The target is ribonuclease H from Vapseptimavirus VAP7, possibly a single domain of it.

Target sequence: MKLQKPLKIYTDGSSNPHKGKAAGWSVVFPFEKPFIMYGHLAPPSTNIVSETLAVVLALEVSAKKGMHTIIYADCDFAKKALYEWRRKWERNGYPTKNRELILRLFKAFDEHPCAEIRWVKGHAGHKYNEMADLYAKYGRDKTILPNSNATLRYFEDVPSVDQFVQNM

Starting nanobody, numbered sequentially like the target: QVQLQESGGGLVQSGGSLRLSCAASRNDVSFIIMGWYRQAPGNQRELVASIFNDRNPEYVDSVKGRFTISRDIAENTVYLQMNSLNPEDTAVYYCKGLAILGAALVEYWGKGTQVTVSS

The predicted pose of the binder on its target:
């Protein structure tokens, strides 16, 4: 019996350096033919929102029973929310800023028990980290690319953030 | 293994409506994207509509406002509501599903259902 290799997913977000500008996000599946989801976040948006949304979407799309999944992210906020702040927030209340996104993150993480999130520290220059950065910028700038050596899905609008508000 | 089966095609008068359905033979394959393609005689198969999960539809310009794609995740079924049909919508309509299986993105196609719009 062979041990099954984990599913690896690379995520990133990108924003303009000025507050209140647009942002973009990406989710990269490093298959033989890569599969890339990427999208636009209309102003105002931030790196925190775009990077956290990418992690949320990676979790939601990859949720399968028994599939060990590793999500590589350059998102300090999502790491701290999941591994450091969650217990305090559950005891004392959630923050009002980014609350819907935070709750969506926790739900997606809980529904994917075989997932782990690793931070991109030490993965600088890795092919798929660079790909995630590139497509997050394409999403930010509304650059829609045709399929070629990768299967691409562009999102003009944020996938269903409103649903998570309704489940609160 | 999993098979997609279209239904709901047929003959309809111009201006009429049809609803296509495409059901997966099993519920243990989760499709991240499902969609509808069509092929008229002598033409290449073309995208009509696709939907990510159950909420993010995408349409080709010629059907925007007339067609609506929707999905029932629990029943593993995708639908295409076609309103204000015209003879140029006449084609075989194919269901497509995209699934992540292990380390691959796998495409699944249905056998097609004929839609004929008479003037």
């Amino acid at each position: 019996m062979k041990l099954q290799k984990p599913l690896k997913i690379y995520t990133d977000g990108s924003s303009n350096p000025h507050k209140g500008k647009a942002a973009g996000w990406s989710v990269v599946f490093p298959f033989e033919k890569p599969f890339i989801m990427y999208g636009h976040l209309a102003p105002p948006s931030t790196n925190i929102v775009s990077e956290t949304l990418a992690v949320v979407l990676a979790l939601e799309v990859s949720a399968k029973k028994g599939m060990h999944t590793i999500i590589y992210a350059d998102c300090d906020f999502a790491k701290k929310a999941l591994y450091e702040w969650r217990r305090k927030w559950e005891r004392n209340g959630y923050p009002t800023k980014n609350r819907e996104l935070i709750l969506r993150l926790f739900k997606a993480f809980d529904e994917h028990p075989c997932a782990e999130i690793r931070w991109v520290k030490g993965h600088a220059g890795h092919k798929y980290n660079e790909m995630a950065d590139l497509y997050a910028k394409y999403g930010r700038d509304k650059t829609i690319l045709p399929n070629s050596n990768a299967t691409l899905r562009y999102f003009e609008d944020v996938p269903s953030v409103d649903q998570f508000v309704q489940n609160m | 293994q999993v098979q997609l089966q279209e239904s709901g095609g047929g003959l309809v008068q111009s201006g009429g409506s049809l609803r296509l359905s495409c059901a997966a033979s099993r519920n243990d394959v989760s499709f991240i994207i499902m969609g509808w393609y069509r092929q008229a005689p002598g033409n290449q198969r073309e995208l009509v509509a696709s939907i990510f999960n159950d909420r993010n539809p995408e349409y080709v310009d010629s059907v925007k406002g007339r067609f609506t794609i929707s999905r029932d995740i629990a029943e593993n079924t995708v639908y295409l509501q076609m309103n204000s049909l015209n003879p140029e919508d006449t084609a075989v309509y194919y269901c497509k599903g995209l699934a992540i299986l292990g380390a691959a993105l796998v495409e699944y196609w249905g056998k097609g259902t004929q839609v004929t719009v008479s003037s």

Every structure and binding effect here is a computed estimate, plausible but never measured.

Q: In the binder's CDR3, G102 only grazes target L7, F31 and M67, and A103 grazes F31. What do G102Y and A103V do?

A: The variant comes out ahead in the prediction and becomes the working design. Y102 lies against target Q4, K5, P6, L7 and M67 and hydrogen-bonds to the backbone of G66 and H68, while V103 still only grazes F31. Binder I100 gains target L7 and V61, and binder I32 loses F35. The tyrosine probably matters most, filling space that glycine leaves empty, though neither substitution is tested alone.

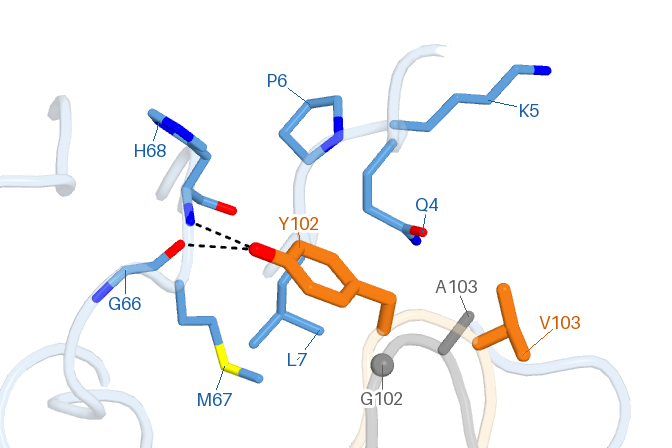
G102Y and A103V by target Q4–L7 and G66–H68, with old side chains gray, new ones orange and target residues blue. Only one of the repeated predictions is pictured each time, with dashes for its possible hydrogen bonds; the discussion ignores those that don't recur across predictions.

Q: In CDR2, D54 has no consistent partner, while R55 touches and hydrogen-bonds to target S160. How do D54R and R55T fare?

A: Predicted affinity is lower. The binder shifts, and R54 forms a salt bridge with target E111 but sits near the like-charged K107. T55 just brushes target F164. Despite new CDR1 contacts, binder F52 loses target P159 and V161, and N56 loses its backbone bond to target R153, which may explain the drop.

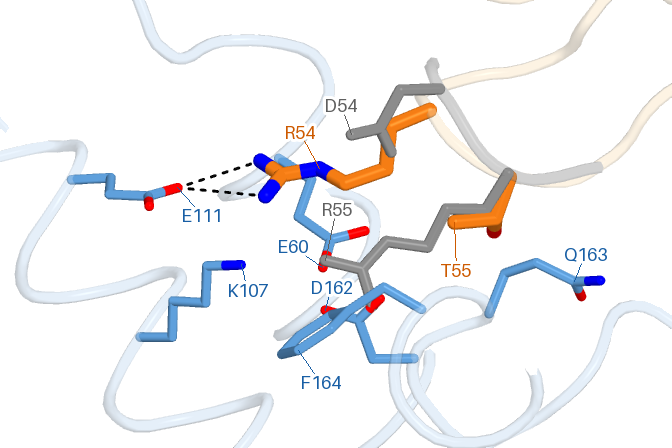
D54R and R55T near target K107, E111 and F164, with the old binder laid onto the new pose.

Q: D28 in CDR1 brushes target K64, and Y102 holds its patch around target P6 and M67. What follows from D28S and Y102F?

A: By the model, this variant is far less likely to bind. S28 finds no lasting partner, and F102 only skims the patch, without the bonds to target G66 and H68. The missing hydroxyl may be what holds the ring in place, although D28S could share the blame.

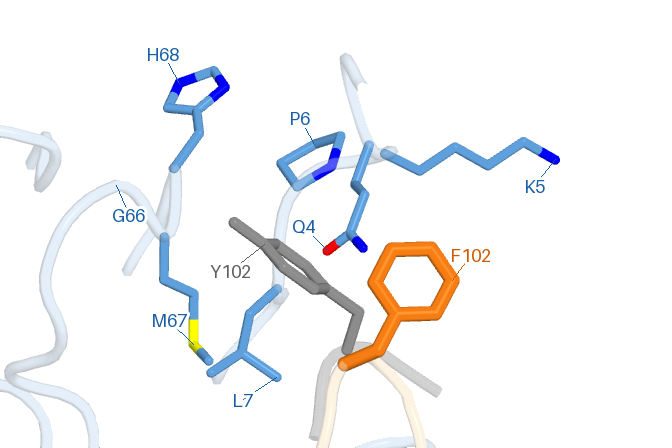
Y102F beside target Q4–L7 and G66–H68.

Q: The next step pairs D28Y with I33T in CDR1, where D28 lightly touches target K64 and I33 lightly touches F35 and R153. What happens?

A: It falls far behind in the prediction, with no reliable placement on the target. Threonine offers less nonpolar surface to target F35, and tyrosine replaces a charge with bulk, so either could be responsible.

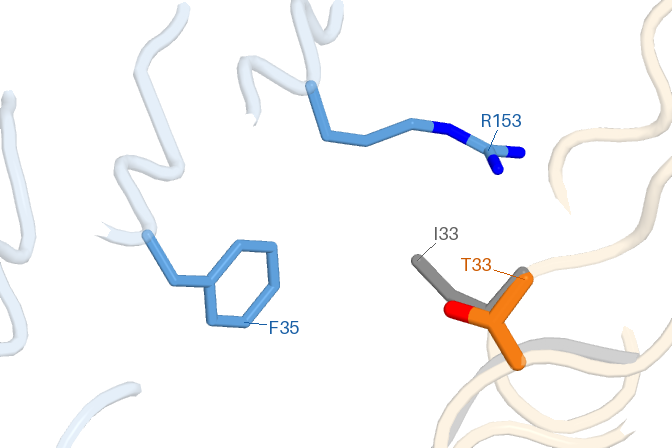
I33T near target F35 and R153, with the variant laid onto the earlier pose.

Q: L101 in CDR3 skims target L7, F31, K64 and M67, next to Y102 and its bonds to G66 and H68. What about L101K with Y102W?

A: Predicted affinity is much lower, and the binding position is uncertain. Lysine would bring positive charge near target K64, and tryptophan may be unable to reproduce the tyrosine's hydrogen bonds.

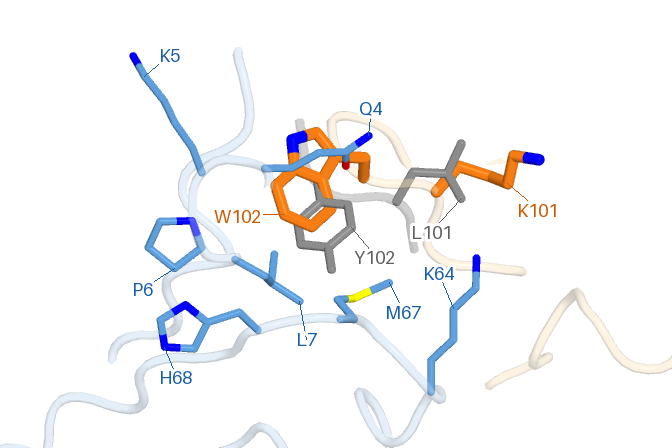
L101K and Y102W near target Q4–L7, K64 and M67.

Q: From the same two starting contacts, how do L101R and Y102S compare with the working design?

A: They come out behind in the prediction. R101 sits close to target K64, where repulsion is likely, and the small S102 only brushes Q4, K5, L7 and F31. The loss is milder than with F102 or W102, which these contacts do not explain.

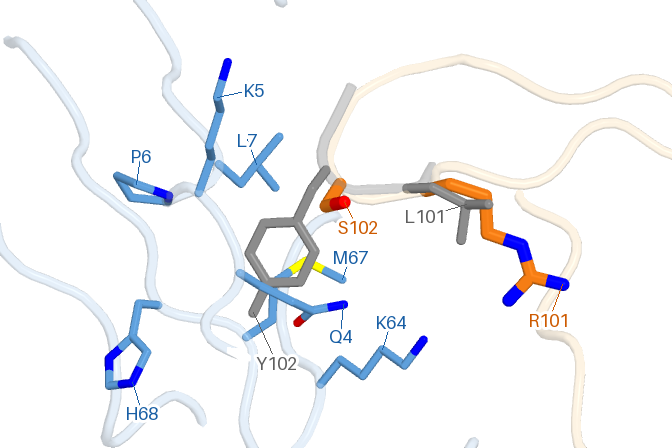
L101R and Y102S near target Q4–L7, K64 and M67.

Q: N56 in CDR2 makes a backbone hydrogen bond to target R153, and V103 grazes target F31. What is the effect of N56Q and V103K?

A: The model rates binding far less likely and cannot settle on an arrangement. A longer amide may fit poorly beside the target strand, or lysine may suit the aromatic F31 badly.

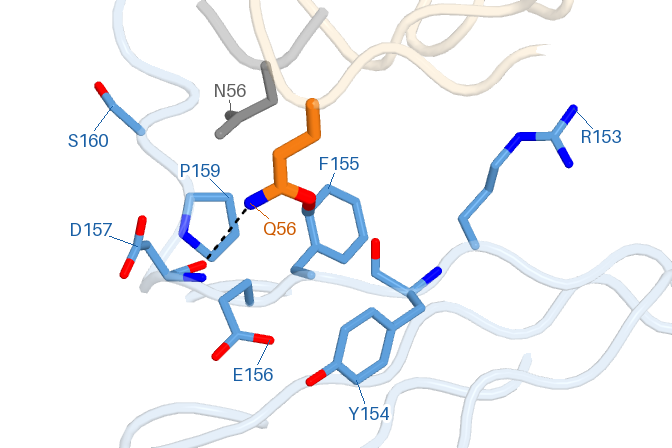
N56Q beside target R153–S160.

Q: In CDR2, I51 brushes target R153, while F52 rests on M37, F155, P159 and V161. Where do I51V and F52L lead?

A: Predicted affinity goes down. The binder shifts, V51 has no regular contact, and L52 keeps target M37 and F155 and gains V61 but loses P159 and V161. The N56 bond to target R153 also goes. Leucine seems too small to span this hydrophobic surface.

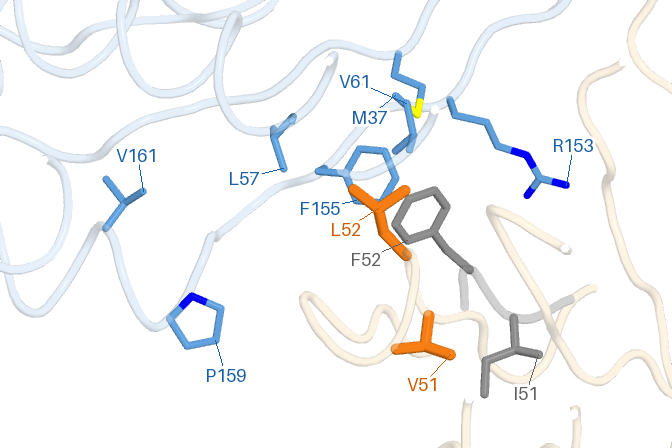
I51V and F52L among target M37, V61, R153, F155, P159 and V161.

Q: V29 in CDR1 has no lasting target contact, and R55 hydrogen-bonds to target S160. What do V29F and R55T bring?

A: This variant is more likely to bind, by the model, and takes over as the working design. T55 rests against target S160 and bonds to its backbone, and binder N56 gains a bond to the backbone of target D157. A short polar side chain may let CDR2 sit closer. F29 has no steady partner, so contacts cannot explain any part it plays. R55T also appears in the second step, suggesting that D54R is the trouble there.

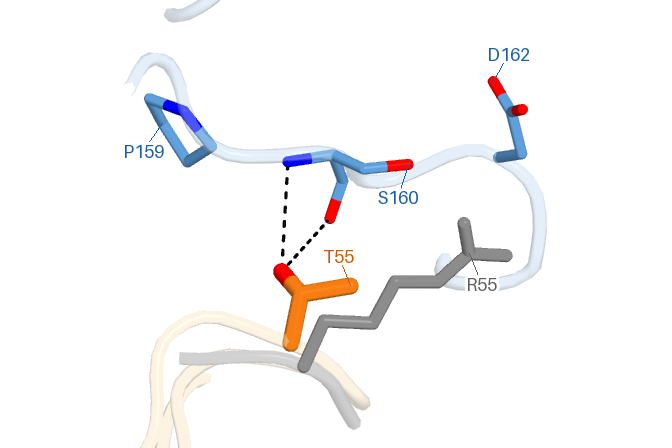
R55T beside target P159, S160 and D162.

Q: S30 in CDR1 now lies against target F164, and Y102 still bonds to G66 and H68. How does S30D with Y102S turn out?

A: It lands far behind in the prediction, without a dependable bound structure. Serine gives up the ring at 102, and aspartate would place a charge against target F164. The earlier variant with S102 loses less, hinting that S30D adds to the cost.

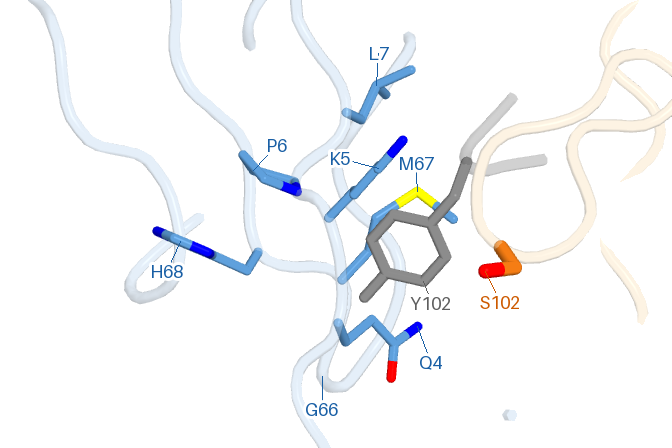
Y102S near target Q4–L7 and G66–H68, with the variant laid onto the earlier pose.

Q: N27 in CDR1 grazes target N167. N53 in CDR2 bonds to the backbone of target S160 and touches V161 and F164. What comes of N27I and N53Q?

A: Predicted affinity drops sharply, and no placement is convincing. N53 has more contacts to lose, and an extra methylene could push its amide out of register.

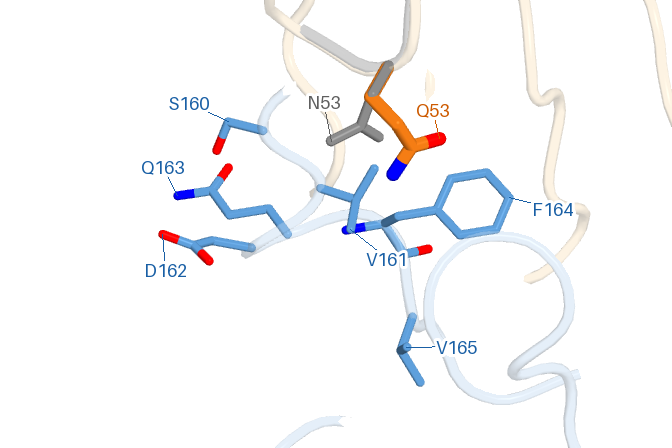
N53Q along target S160–V165, with the variant laid onto the earlier pose.

Q: S30 meets target F164, and I33 now sits firmly against F35 and R153. What do S30I and I33P do?

A: Binding becomes far less likely, by the model, which finds no trustworthy fit. Proline may distort CDR1, and isoleucine may crowd a spot sized for serine.

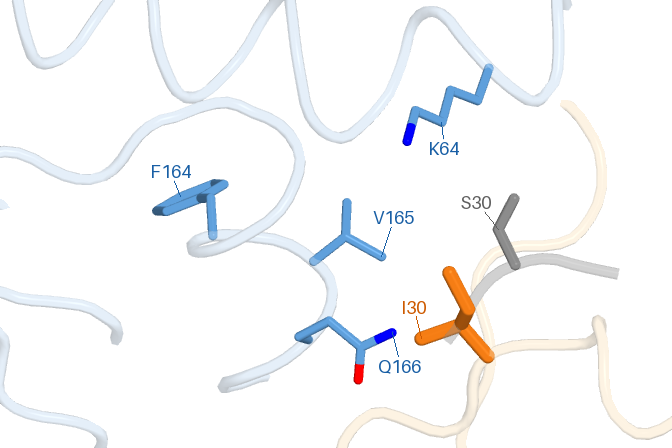
S30I near target K64 and F164–Q166.

Q: I33 leans on target F35 and R153, while A99 in CDR3 has no regular partner. How about I33Y with A99D?

A: The pair comes out far behind in the prediction, its position unresolved. Tyrosine may be too large here, and aspartate adds a charge beside the binder's hydrophobic I100.

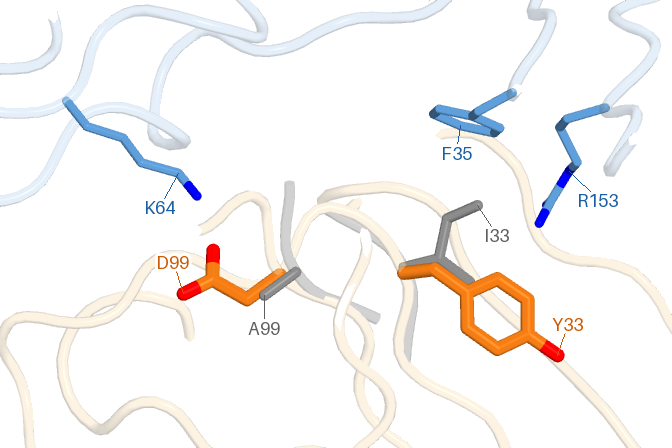
I33Y and A99D near target F35, K64 and R153, with the variant laid onto the earlier pose.

Q: Both I33 and CDR2's S50 contact target R153, the serine through a hydrogen bond. What follows from I33S and S50H?

A: Predicted affinity is far lower, and the complex is poorly defined. Serine would cover little of target F35, while histidine may crowd R153.

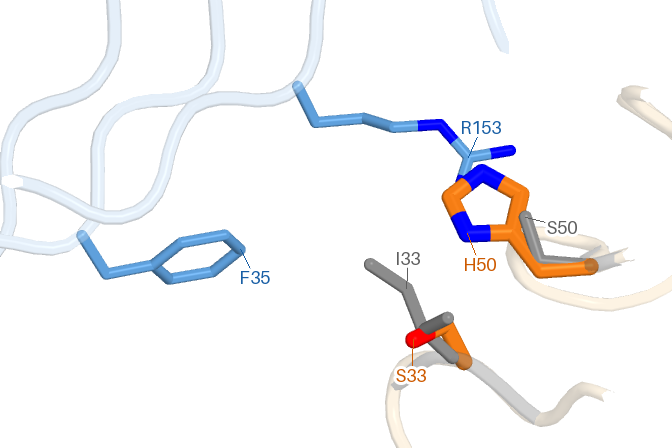
I33S and S50H by target F35 and R153, with the variant laid onto the earlier pose.

Q: D28 now brushes target N167 and M168, and Y102 keeps its bonds to G66 and H68. How do D28R and Y102L fare?

A: The model finds this variant much less likely to bind and cannot place it reliably. Leucine has neither ring nor hydroxyl, and the charge reversal at 28 may also contribute.

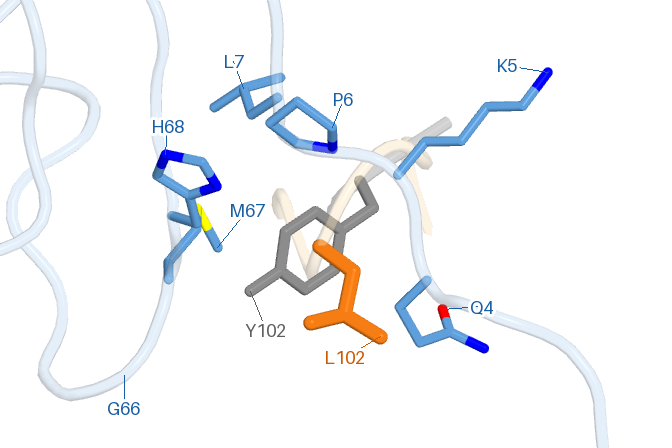
Y102L beside target Q4–L7 and G66–H68.

Q: With D28 near target N167 and M168 and S30 against F164, what is the result of D28L and S30L?

A: The variant trails badly in the prediction, with no clear binding mode. Extra hydrophobic bulk does not appear to help here, perhaps because it disturbs the shape of CDR1.

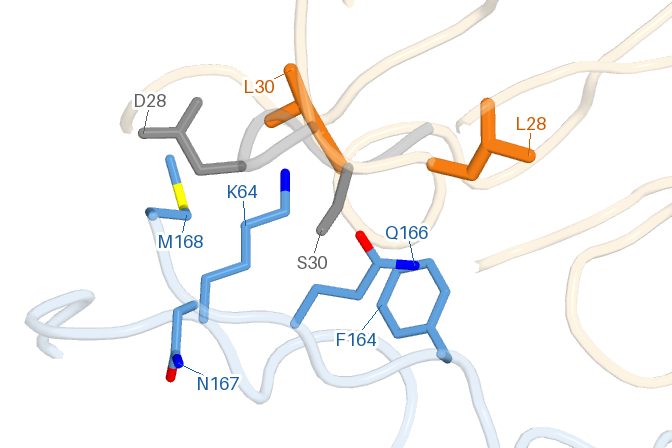
D28L and S30L near target F164 and Q166–M168, with the variant laid onto the earlier pose.

Q: N56 touches target F155 and P159 and makes backbone bonds with R153 and D157, while Y102 bonds to G66 and H68. What do N56F and Y102F do?

A: Predicted affinity is much lower, and the orientation is left in doubt. Both substitutions remove polar groups, probably costing hydrogen bonds at two separate sites.

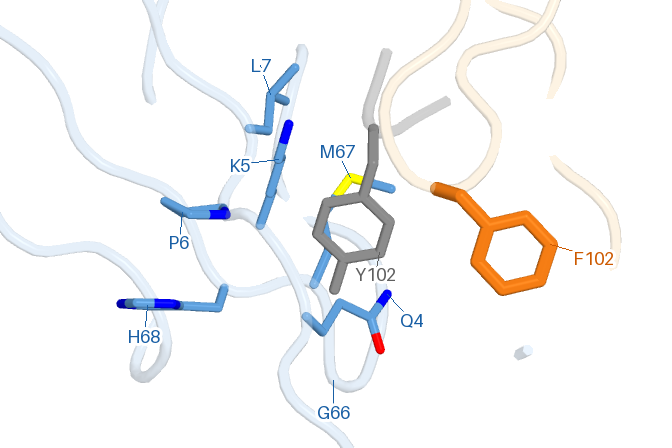
Y102F near target Q4–L7 and G66–H68, with the variant laid onto the earlier pose.

Q: S30 rests on target F164, and N56 lies along R153, F155, D157 and P159. What happens with S30I and N56D?

A: This one is far less likely to bind, by the model. The binder sits differently, with I30 against target F31, F35 and T151, and D56 against K5. Aspartate cannot donate a side-chain hydrogen bond as asparagine does, which may help dislodge CDR2, though S30I could contribute too.

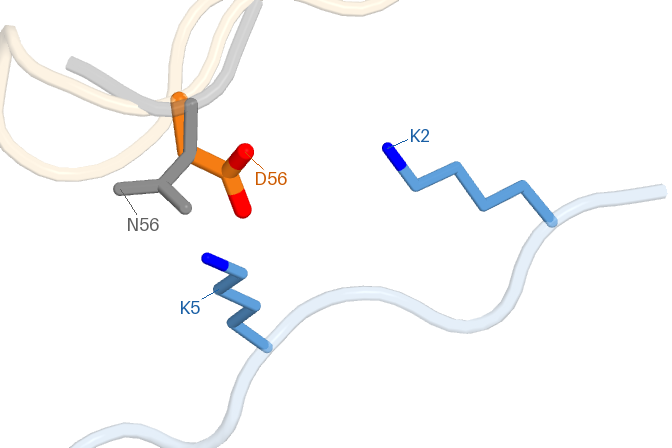
N56D near target K2 and K5, with the old binder laid onto the new pose.

The best design overall comes from the ninth step and carries V29F, R55T, G102Y and A103V. Its predicted affinity is far higher than that of the start, and its interface is modelled with confidence.

Final sequence: QVQLQESGGGLVQSGGSLRLSCAASRNDFSFIIMGWYRQAPGNQRELVASIFNDTNPEYVDSVKGRFTISRDIAENTVYLQMNSLNPEDTAVYYCKGLAILYVALVEYWGKGTQVTVSS

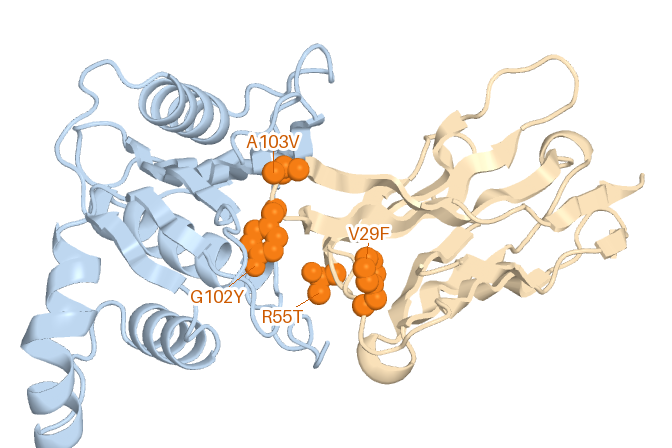
The final complex, with the target pale blue, the binder pale orange and side chains that differ from the start as orange spheres.

For this target, the predictions favor a CDR3 tyrosine at 102, covering target Q4–L7 and M67 and bonding to the backbone of G66 and H68. Nearby, hydrophobic I100 and L105 cover the target's nonpolar surface, including F29, F31 and F35. In CDR2, they favor an aromatic F52 across target M37, V61, F155, P159 and V161, with short polar N53, T55 and N56 bonding to the target backbone. Binder S50 and E58 engage target R153 through a hydrogen bond and a salt bridge. In CDR1, small S30 and aliphatic I32 meet target F164, and I33 meets F35 and R153.

The predictions argue against replacing binder Y102, I33, N53 or N56, shrinking F52, enlarging S30, or adding positive charge at 54 or 101, near target lysines. Since every step pairs two substitutions, each warning about a single position remains an inference.